The starting design was an 85-residue minibinder that sat against a cytochrome c from Cytophagales, making contact through its first two helices. All structures and binding outcomes described here were predicted computationally, and none was measured in an experiment.

Target sequence: MNRQTGAWIILVVFFLFACEGEKKKDRFGHLDYRTKIRLRQYLGEGKRLYEIHCANCHQADGAGLARLYPPLKNSDYLLANRQEVICGMRHGQKGEIIVNGIMYNMEMPPIPSITDLEIAEIATYIYTEFADSVHIVTLNDVADIMKNCDTSAK

Starting design: MSREERDERLRLIQNIRFIEFLYRGGFRRSKNPELRREILRVIGAKAKRLEERIARGEISPANRRLARRLLRYARRLYREAKAAA

Backbone model:
Amino acid sequence: MNRQTGAWIILVVFFLFACEGEKKKDRFGHLDYRTKIRLRQYLGEGKRLYEIHCANCHQADGAGLARLYPPLKNSDYLLANRQEVICGMRHGQKGEIIVNGIMYNMEMPPIPSITDLEIAEIATYIYTEFADSVHIVTLNDVADIMKNCDTSAK
Amino acid sequence: MSREERDERLRLIQNIRFIEFLYRGGFRRSKNPELRREILRVIGAKAKRLEERIARGEISPANRRLARRLLRYARRLYREAKAAA
């Protein structure tokens, strides 16, 4: 007697989930096919490298770590200082910075043996995930930035 | 070892390197008592989180021995920092 009732309940649950799934918008739908594939490759590797090298300090969600390390998510510093952020992956960062009105002064060590491609992948991930970017940080972008990093701070 | 297991291994190693950096590069070099207490608290919390992950079986079999060794080291650094506080 209740098999028809059980079938109706299952259908209603399917219907609700399908509606929610259909309303999600593709953040990258405006990009051409080749750029979209390349961006997703950078994001995949960038996330992996972020979890290995960055997340201990900045956390997986980019929220930072108490008063020791600043957030990357919703960070005014991240938005305003792209070159210094990218340079910091190679060379580290020392000294006081202000992020969202809060002062931070813990050293950010350089990532040992990191390559320009790995920096590009991490930067693409960071800016896409935490700053609403849809742009690839390219190997050429990183190479150009590396020519002008302030290495005299030591 | 799978790619996921190698990445897990690197994350474990980097977590311990970070704890070591907080102790040797931060706690020991600072004269600011509030910063020293914050660093001590973070080291303790990260060691406890690693202990919980091991206890809940969240570490792959390939990396369990490494994770336990790293936990012992993290606990030693925590005790050294606490004794020096």

On binder helix 1, R3 and D7 formed salt bridges with target E45 and R48, respectively, although R3 also lay near the like charge of R48. Binder D7, L10, R11 and Q14 surrounded target I52, and N15 rested on target N56. Binder F18 lay against target N56, C57, L65 and Y69, and F21 against target E107 and P109. From helix 2, E38, I39 and V42 covered the target's L65–L68 loop, while K46 hydrogen-bonded to the backbone of target N56.

Each mutant was compared with the parent sequence, meaning the best design up to that point. Below, residues belong to the binder unless marked as the target's.

## D7E/Q14H

D7E/Q14H was predicted to be severely damaging. The mutant had no reliable docked structure. Both original residues had touched target I52, and D7 had paired with target R48. Glutamate keeps that charge but reaches farther, and histidine adds a ring, so either could have upset a close fit.

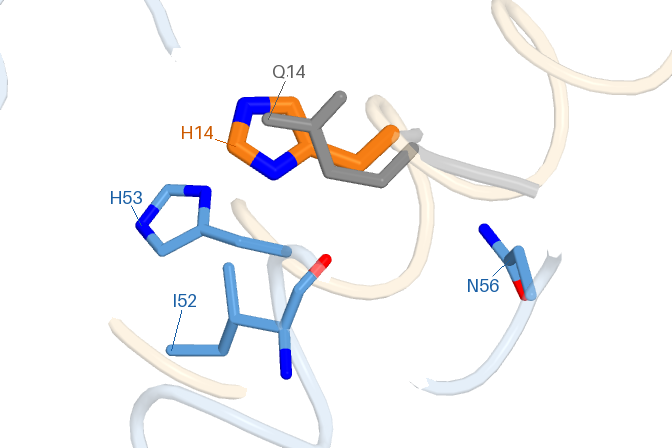
Q14H beside target I52, H53 and N56, with the old side chain gray, the new one orange and target residues blue. In every panel, a dashed line is a polar contact in that particular model; a bond that most other predictions lack is treated as absent in the text.

## F18Y/L22M/L35E

F18Y/L22M/L35E underperformed in silico. Y18 kept target N56 and C57 but lost L65 and Y69, perhaps because its added hydroxyl repositioned the ring. M22 settled against target Y69, which leucine had only brushed, and E35 stayed peripheral. Their separate effects could not be resolved.

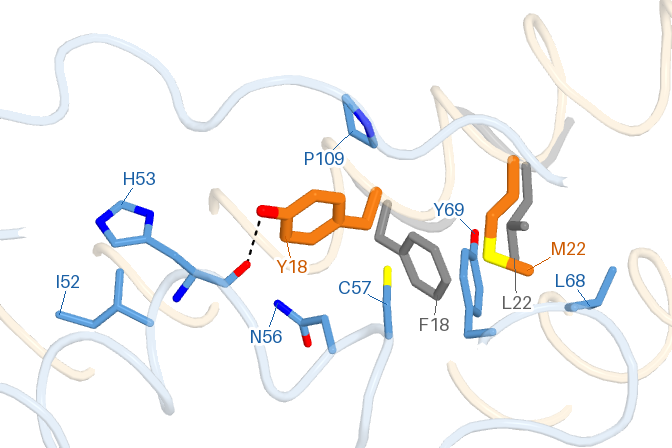
F18Y and L22M near target N56, C57, L68 and Y69.

## N15M/F21P

Predicted affinity decreased with N15M/F21P. M15 only grazed target N56, and P21 gave up the phenylalanine's contacts with target E107 and P109, though L22 gained target Y69. Proline lacks a backbone NH and may also have strained helix 1.

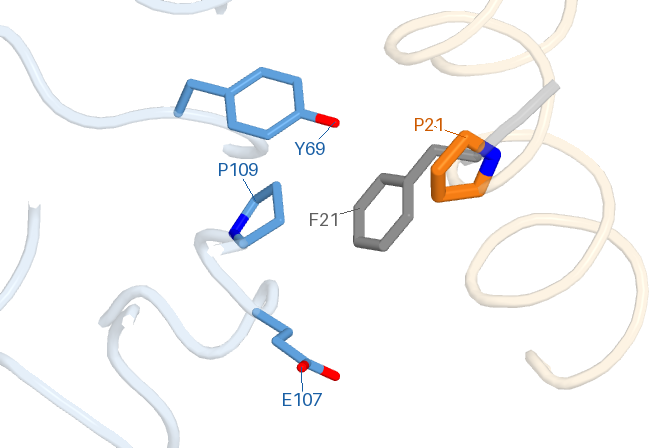
F21P with target Y69, E107 and P109.

## E38W

E38W was predicted to be damaging. The tryptophan lay on target L65 instead of A66 and L68. R17 and L22 picked up target P112 and Y69, but V42 lost target L65 and R11 lost target E51. The bulky ring seemed to displace existing packing.

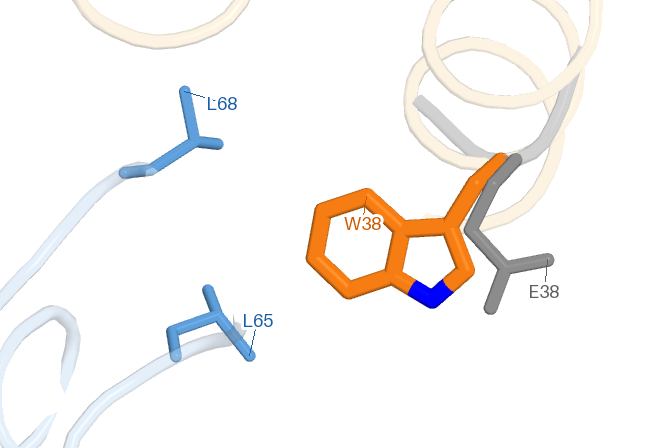
E38W near target L65 and L68, with the old binder overlaid on the new pose.

## R3Q/L10Y/R11K

R3Q/L10Y/R11K fell far below the parent sequence in silico. The binder could not be placed with confidence. Glutamine removed the charge that had paired with target E45, while both other replacements altered packing on target I52, where tyrosine may have been too large.

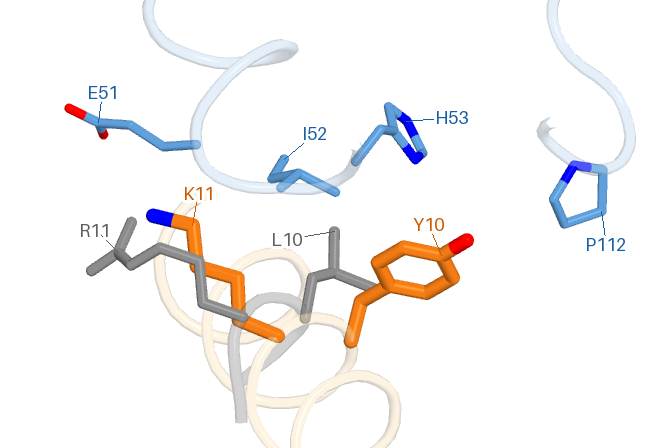
R11K and L10Y near target E51, I52 and H53.

## L10D/R11K/N15Y

With L10D/R11K/N15Y, predicted affinity dropped. K11 preserved the arginine's packing and added a salt bridge to target E51, but D10 and Y15 largely lost touch with target I52 and N56, respectively. A short, charged aspartate is a poor partner for isoleucine, which may have outweighed the new ion pair.

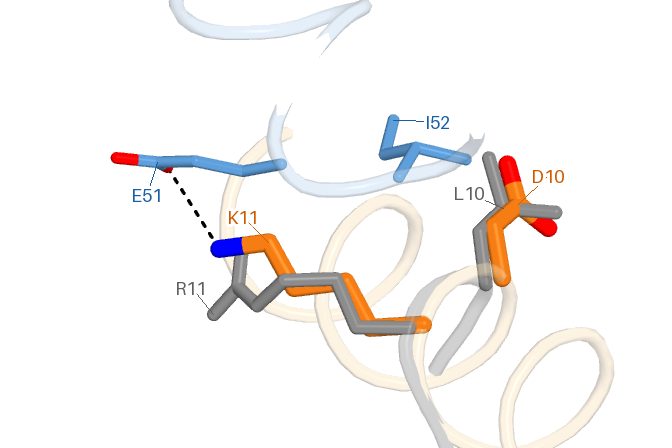
R11K and L10D beside target E51 and I52.

## F18I/E38P

F18I/E38P was predicted to be tolerated, with about the same standing as the parent sequence, which was retained. Of their predecessors' partners, I18 kept only target C57 and P38 only target L68, while F21 gained target M106. The contacts did not explain why these losses cost so little.

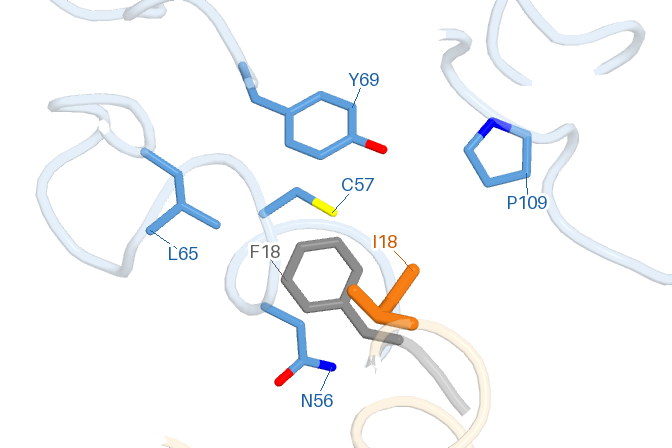
F18I among target N56, C57, L65 and Y69.

## L10P/R11Y/F18M

L10P/R11Y/F18M underperformed by a wide margin in silico. No dependable binding arrangement emerged. The replacements altered packing on target E51 and I52 and removed the ring beside target Y69. Proline within helix 1 was a plausible cause, but it was not tested alone.

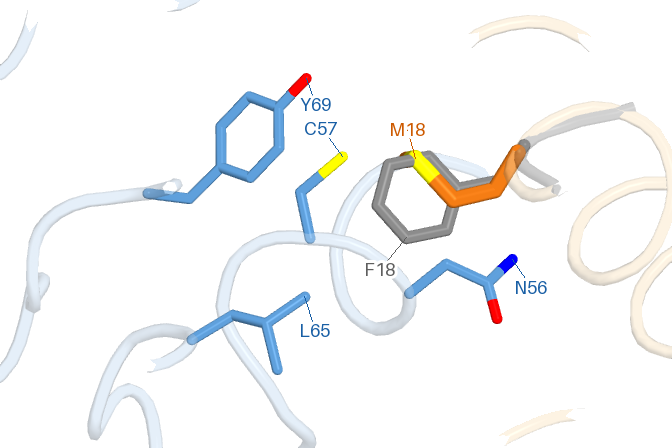
F18M overlaid on the earlier design's pose, with target N56, C57, L65 and Y69.

## N15D

N15D left predicted affinity essentially unchanged and was not carried forward. The aspartate hydrogen-bonded to target N56, where asparagine had simply packed. K46 also gained a bond to that residue, and L22 reached target Y69. The cost of stripping water from a carboxylate may have offset these gains.

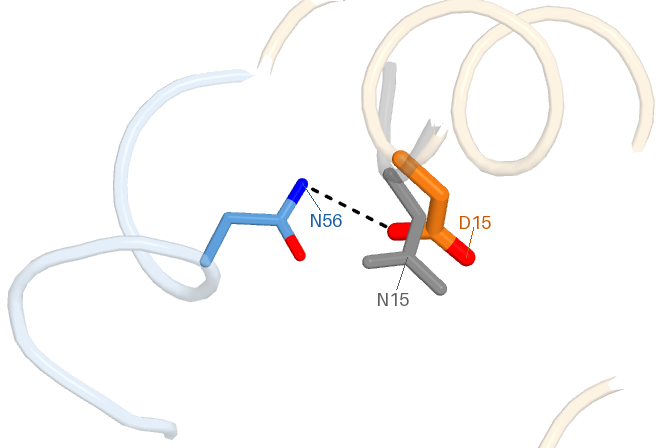
N15D beside target N56.

## R3Y/V42E

R3Y/V42E was predicted to be highly damaging. Y3 hydrogen-bonded to target R48 but gave up the salt bridge to target E45. E42 put a charge against target L65 and lost L68, probably a poor trade for valine. Although F21 gained target M106, L10 lost target I52 and F18 lost target L65.

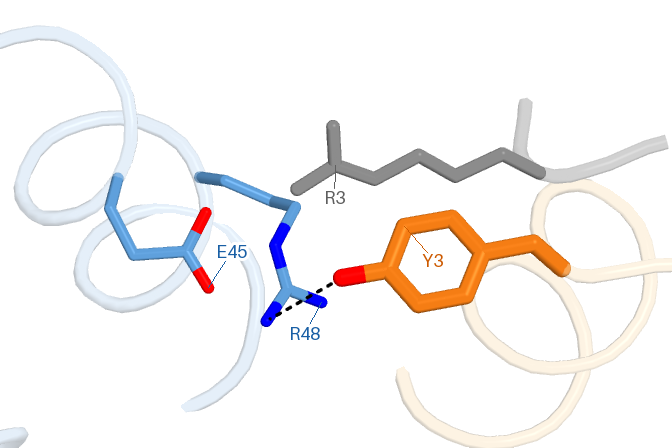
R3Y with target E45 and R48.

## D7Y/E34R/V42H

Predicted affinity fell sharply with D7Y/E34R/V42H. The modelled placement was too uncertain to give contacts. Tyrosine could not reproduce the salt bridge from D7 to target R48, and histidine brought a polar ring where valine had met target L65 and L68. E34 had made no consistent contact.

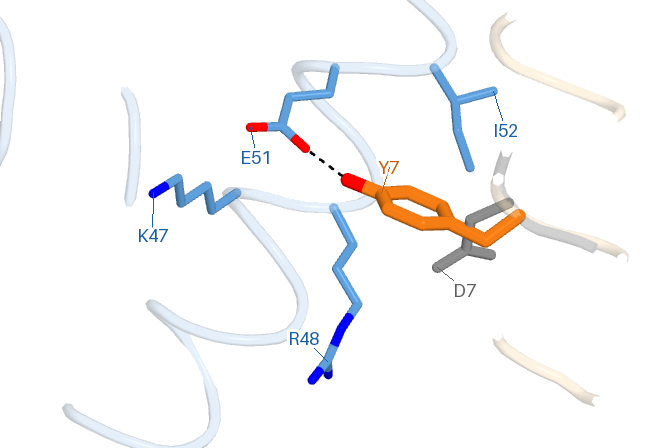
D7Y near target K47, R48, E51 and I52.

## L35Q

L35Q outperformed the parent sequence in silico and replaced it. Leucine had only skimmed target L68 and M106, whereas glutamine hydrogen-bonded to target N105, and I39 gained packing on target M106. A neutral amide can both donate and accept hydrogen bonds, which probably suited this edge of the interface. The earlier glutamate here had made no such bond.

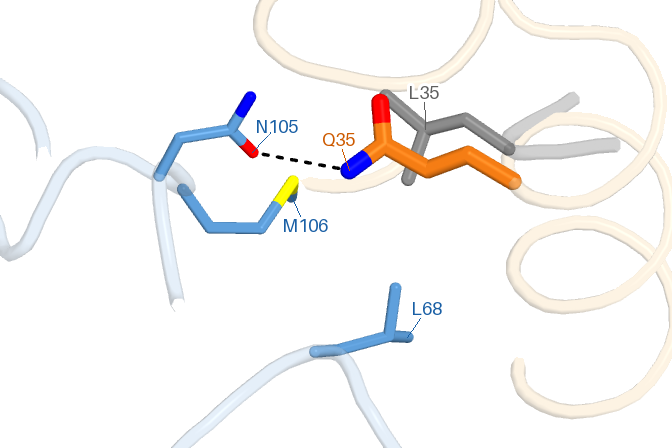
L35Q with target L68, N105 and M106.

## R11N/F18Y/E38N

R11N/F18Y/E38N was predicted to be strongly damaging. It yielded no trustworthy pose. In the parent sequence, R11 had lain along target E51 and I52, and E38 had touched target A66 and L68 and bonded to the backbone of target R67. The shorter asparagines may have fallen out of reach, though F18Y, beside target Y69, could also have contributed.

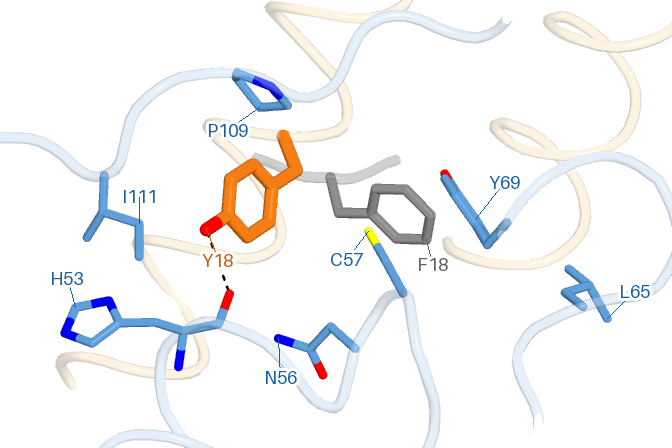
F18Y among target N56, C57, L65 and Y69.

## F18E/F21L

F18E/F21L was predicted to be advantageous and joined L35Q in the parent sequence. E18 lost target L65 but still packed on target N56, C57 and Y69, now with hydrogen bonds to N56 and Y69. L21 kept target P109 and released E107, while Q14 and I39 lost packing on target I52 and M106. The polar groups around position 18 plausibly rewarded a hydrogen-bond acceptor, but neither replacement was tested alone.

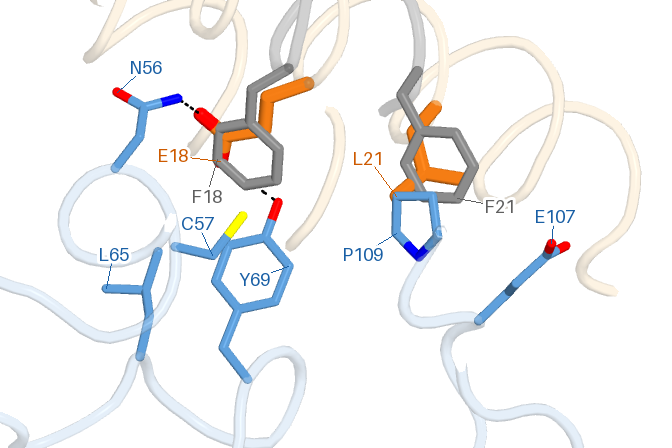
F18E and F21L with target N56, C57, Y69, E107 and P109.

## R3E/D7K/E18T

R3E/D7K/E18T caused a large decrease in predicted affinity. The charge reversals abolished the salt bridges to target E45 and R48, presumably through repulsion, and T18 held only a bond to the backbone of target N56. The binder shifted, taking L10 and R11 off target I52. New packing on target L65 and M106 did not compensate.

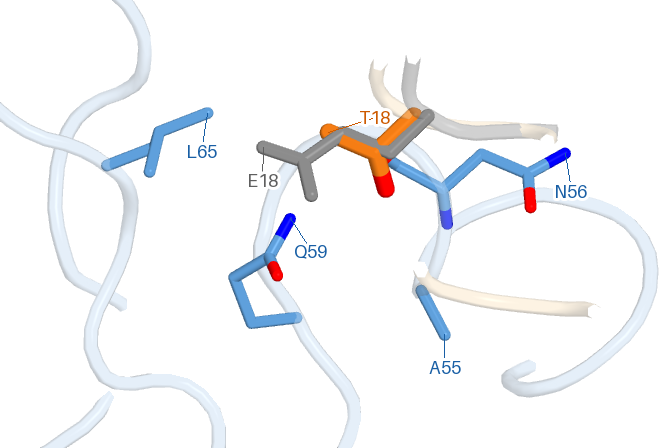
E18T near target A55, N56, Q59 and L65, with the old binder overlaid on the new pose.

## R17L/R29L

R17L/R29L underperformed in silico. The arginines had only brushed target P112 and E107, the leucines made no lasting contact, and E18 lost its bond to target N56. Such small changes explained little, although removing positive charge near target E107 may have mattered.

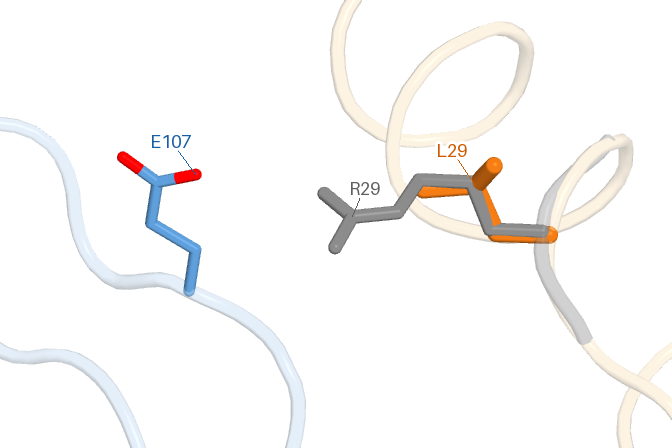
R29L near target E107.

## Q14N/G25N/I43L

Predicted affinity increased with Q14N/G25N/I43L, and all three replacements were kept. Q14 had become marginal, whereas the shorter N14 hydrogen-bonded to the backbone of target I52. N25 bonded to target E107, which glycine had not reached, and position 43 stayed out of contact. N15 packed on target N56 as E18 lost its bond there. The new amide bonds were a likely, though unisolated, source of the gain.

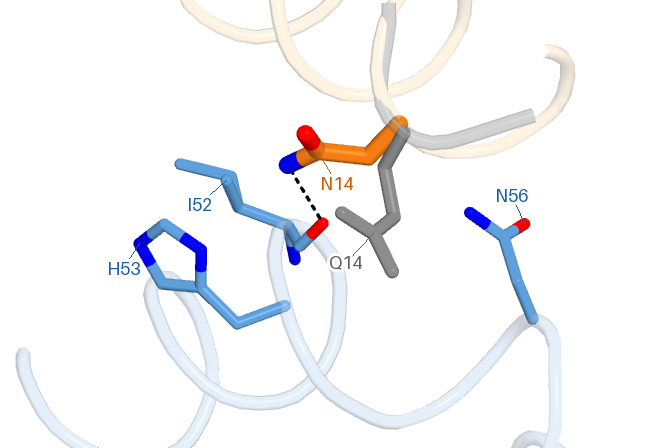
Q14N with target I52, H53 and N56.

## D7E/L22R

D7E/L22R lowered predicted affinity steeply. The complex could not be modelled with confidence. Glutamate again lengthened the side chain facing target R48 and I52, while arginine brought bulk and charge to a position bordering target L68, Y69 and M106. Either could have been responsible.

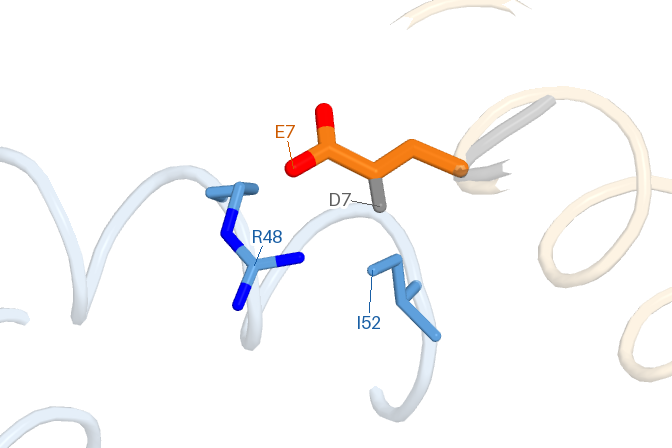
D7E overlaid on the earlier design's pose, with target R48 and I52.

## The resulting design

The best design carried Q14N/F18E/F21L/G25N/L35Q/I43L. It far outperformed the starting design in silico and had a confidently predicted interface.

Final design: MSREERDERLRLINNIREIELLYRNGFRRSKNPEQRREILRVLGAKAKRLEERIARGEISPANRRLARRLLRYARRLYREAKAAA

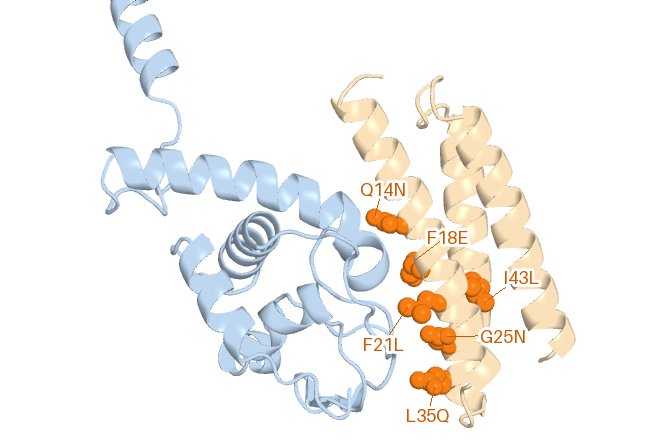
The whole final complex, with the target pale blue, the binder pale orange and side chains that differ from the start as orange spheres.

The predictions favored keeping arginine at binder position 3 and aspartate at 7, opposite target E45 and R48. They also favored L10 and a long side chain at 11 against target I52, and the nonpolar I39 and V42 over the target's L65–L68 loop. Every mutant altering position 3, 7, 10, 11 or 42 fared worse, although each carried several replacements.

Around this packing, the predictions favored polar groups with a partner in reach: N14 for the backbone of target I52, E18 for target Y69, N25 for target E107 and Q35 for target N105. Only Q35 was shown to help on its own. Leucine sufficed at 21 against target P109, and a small polar residue suited 15 beside target N56.

The predictions argued against tryptophan at 38 and, less certainly, against proline within helix 1, acidic residues at 10 or 42, reversed charges at 3 and 7, and even the modest lengthening of D7 to glutamate.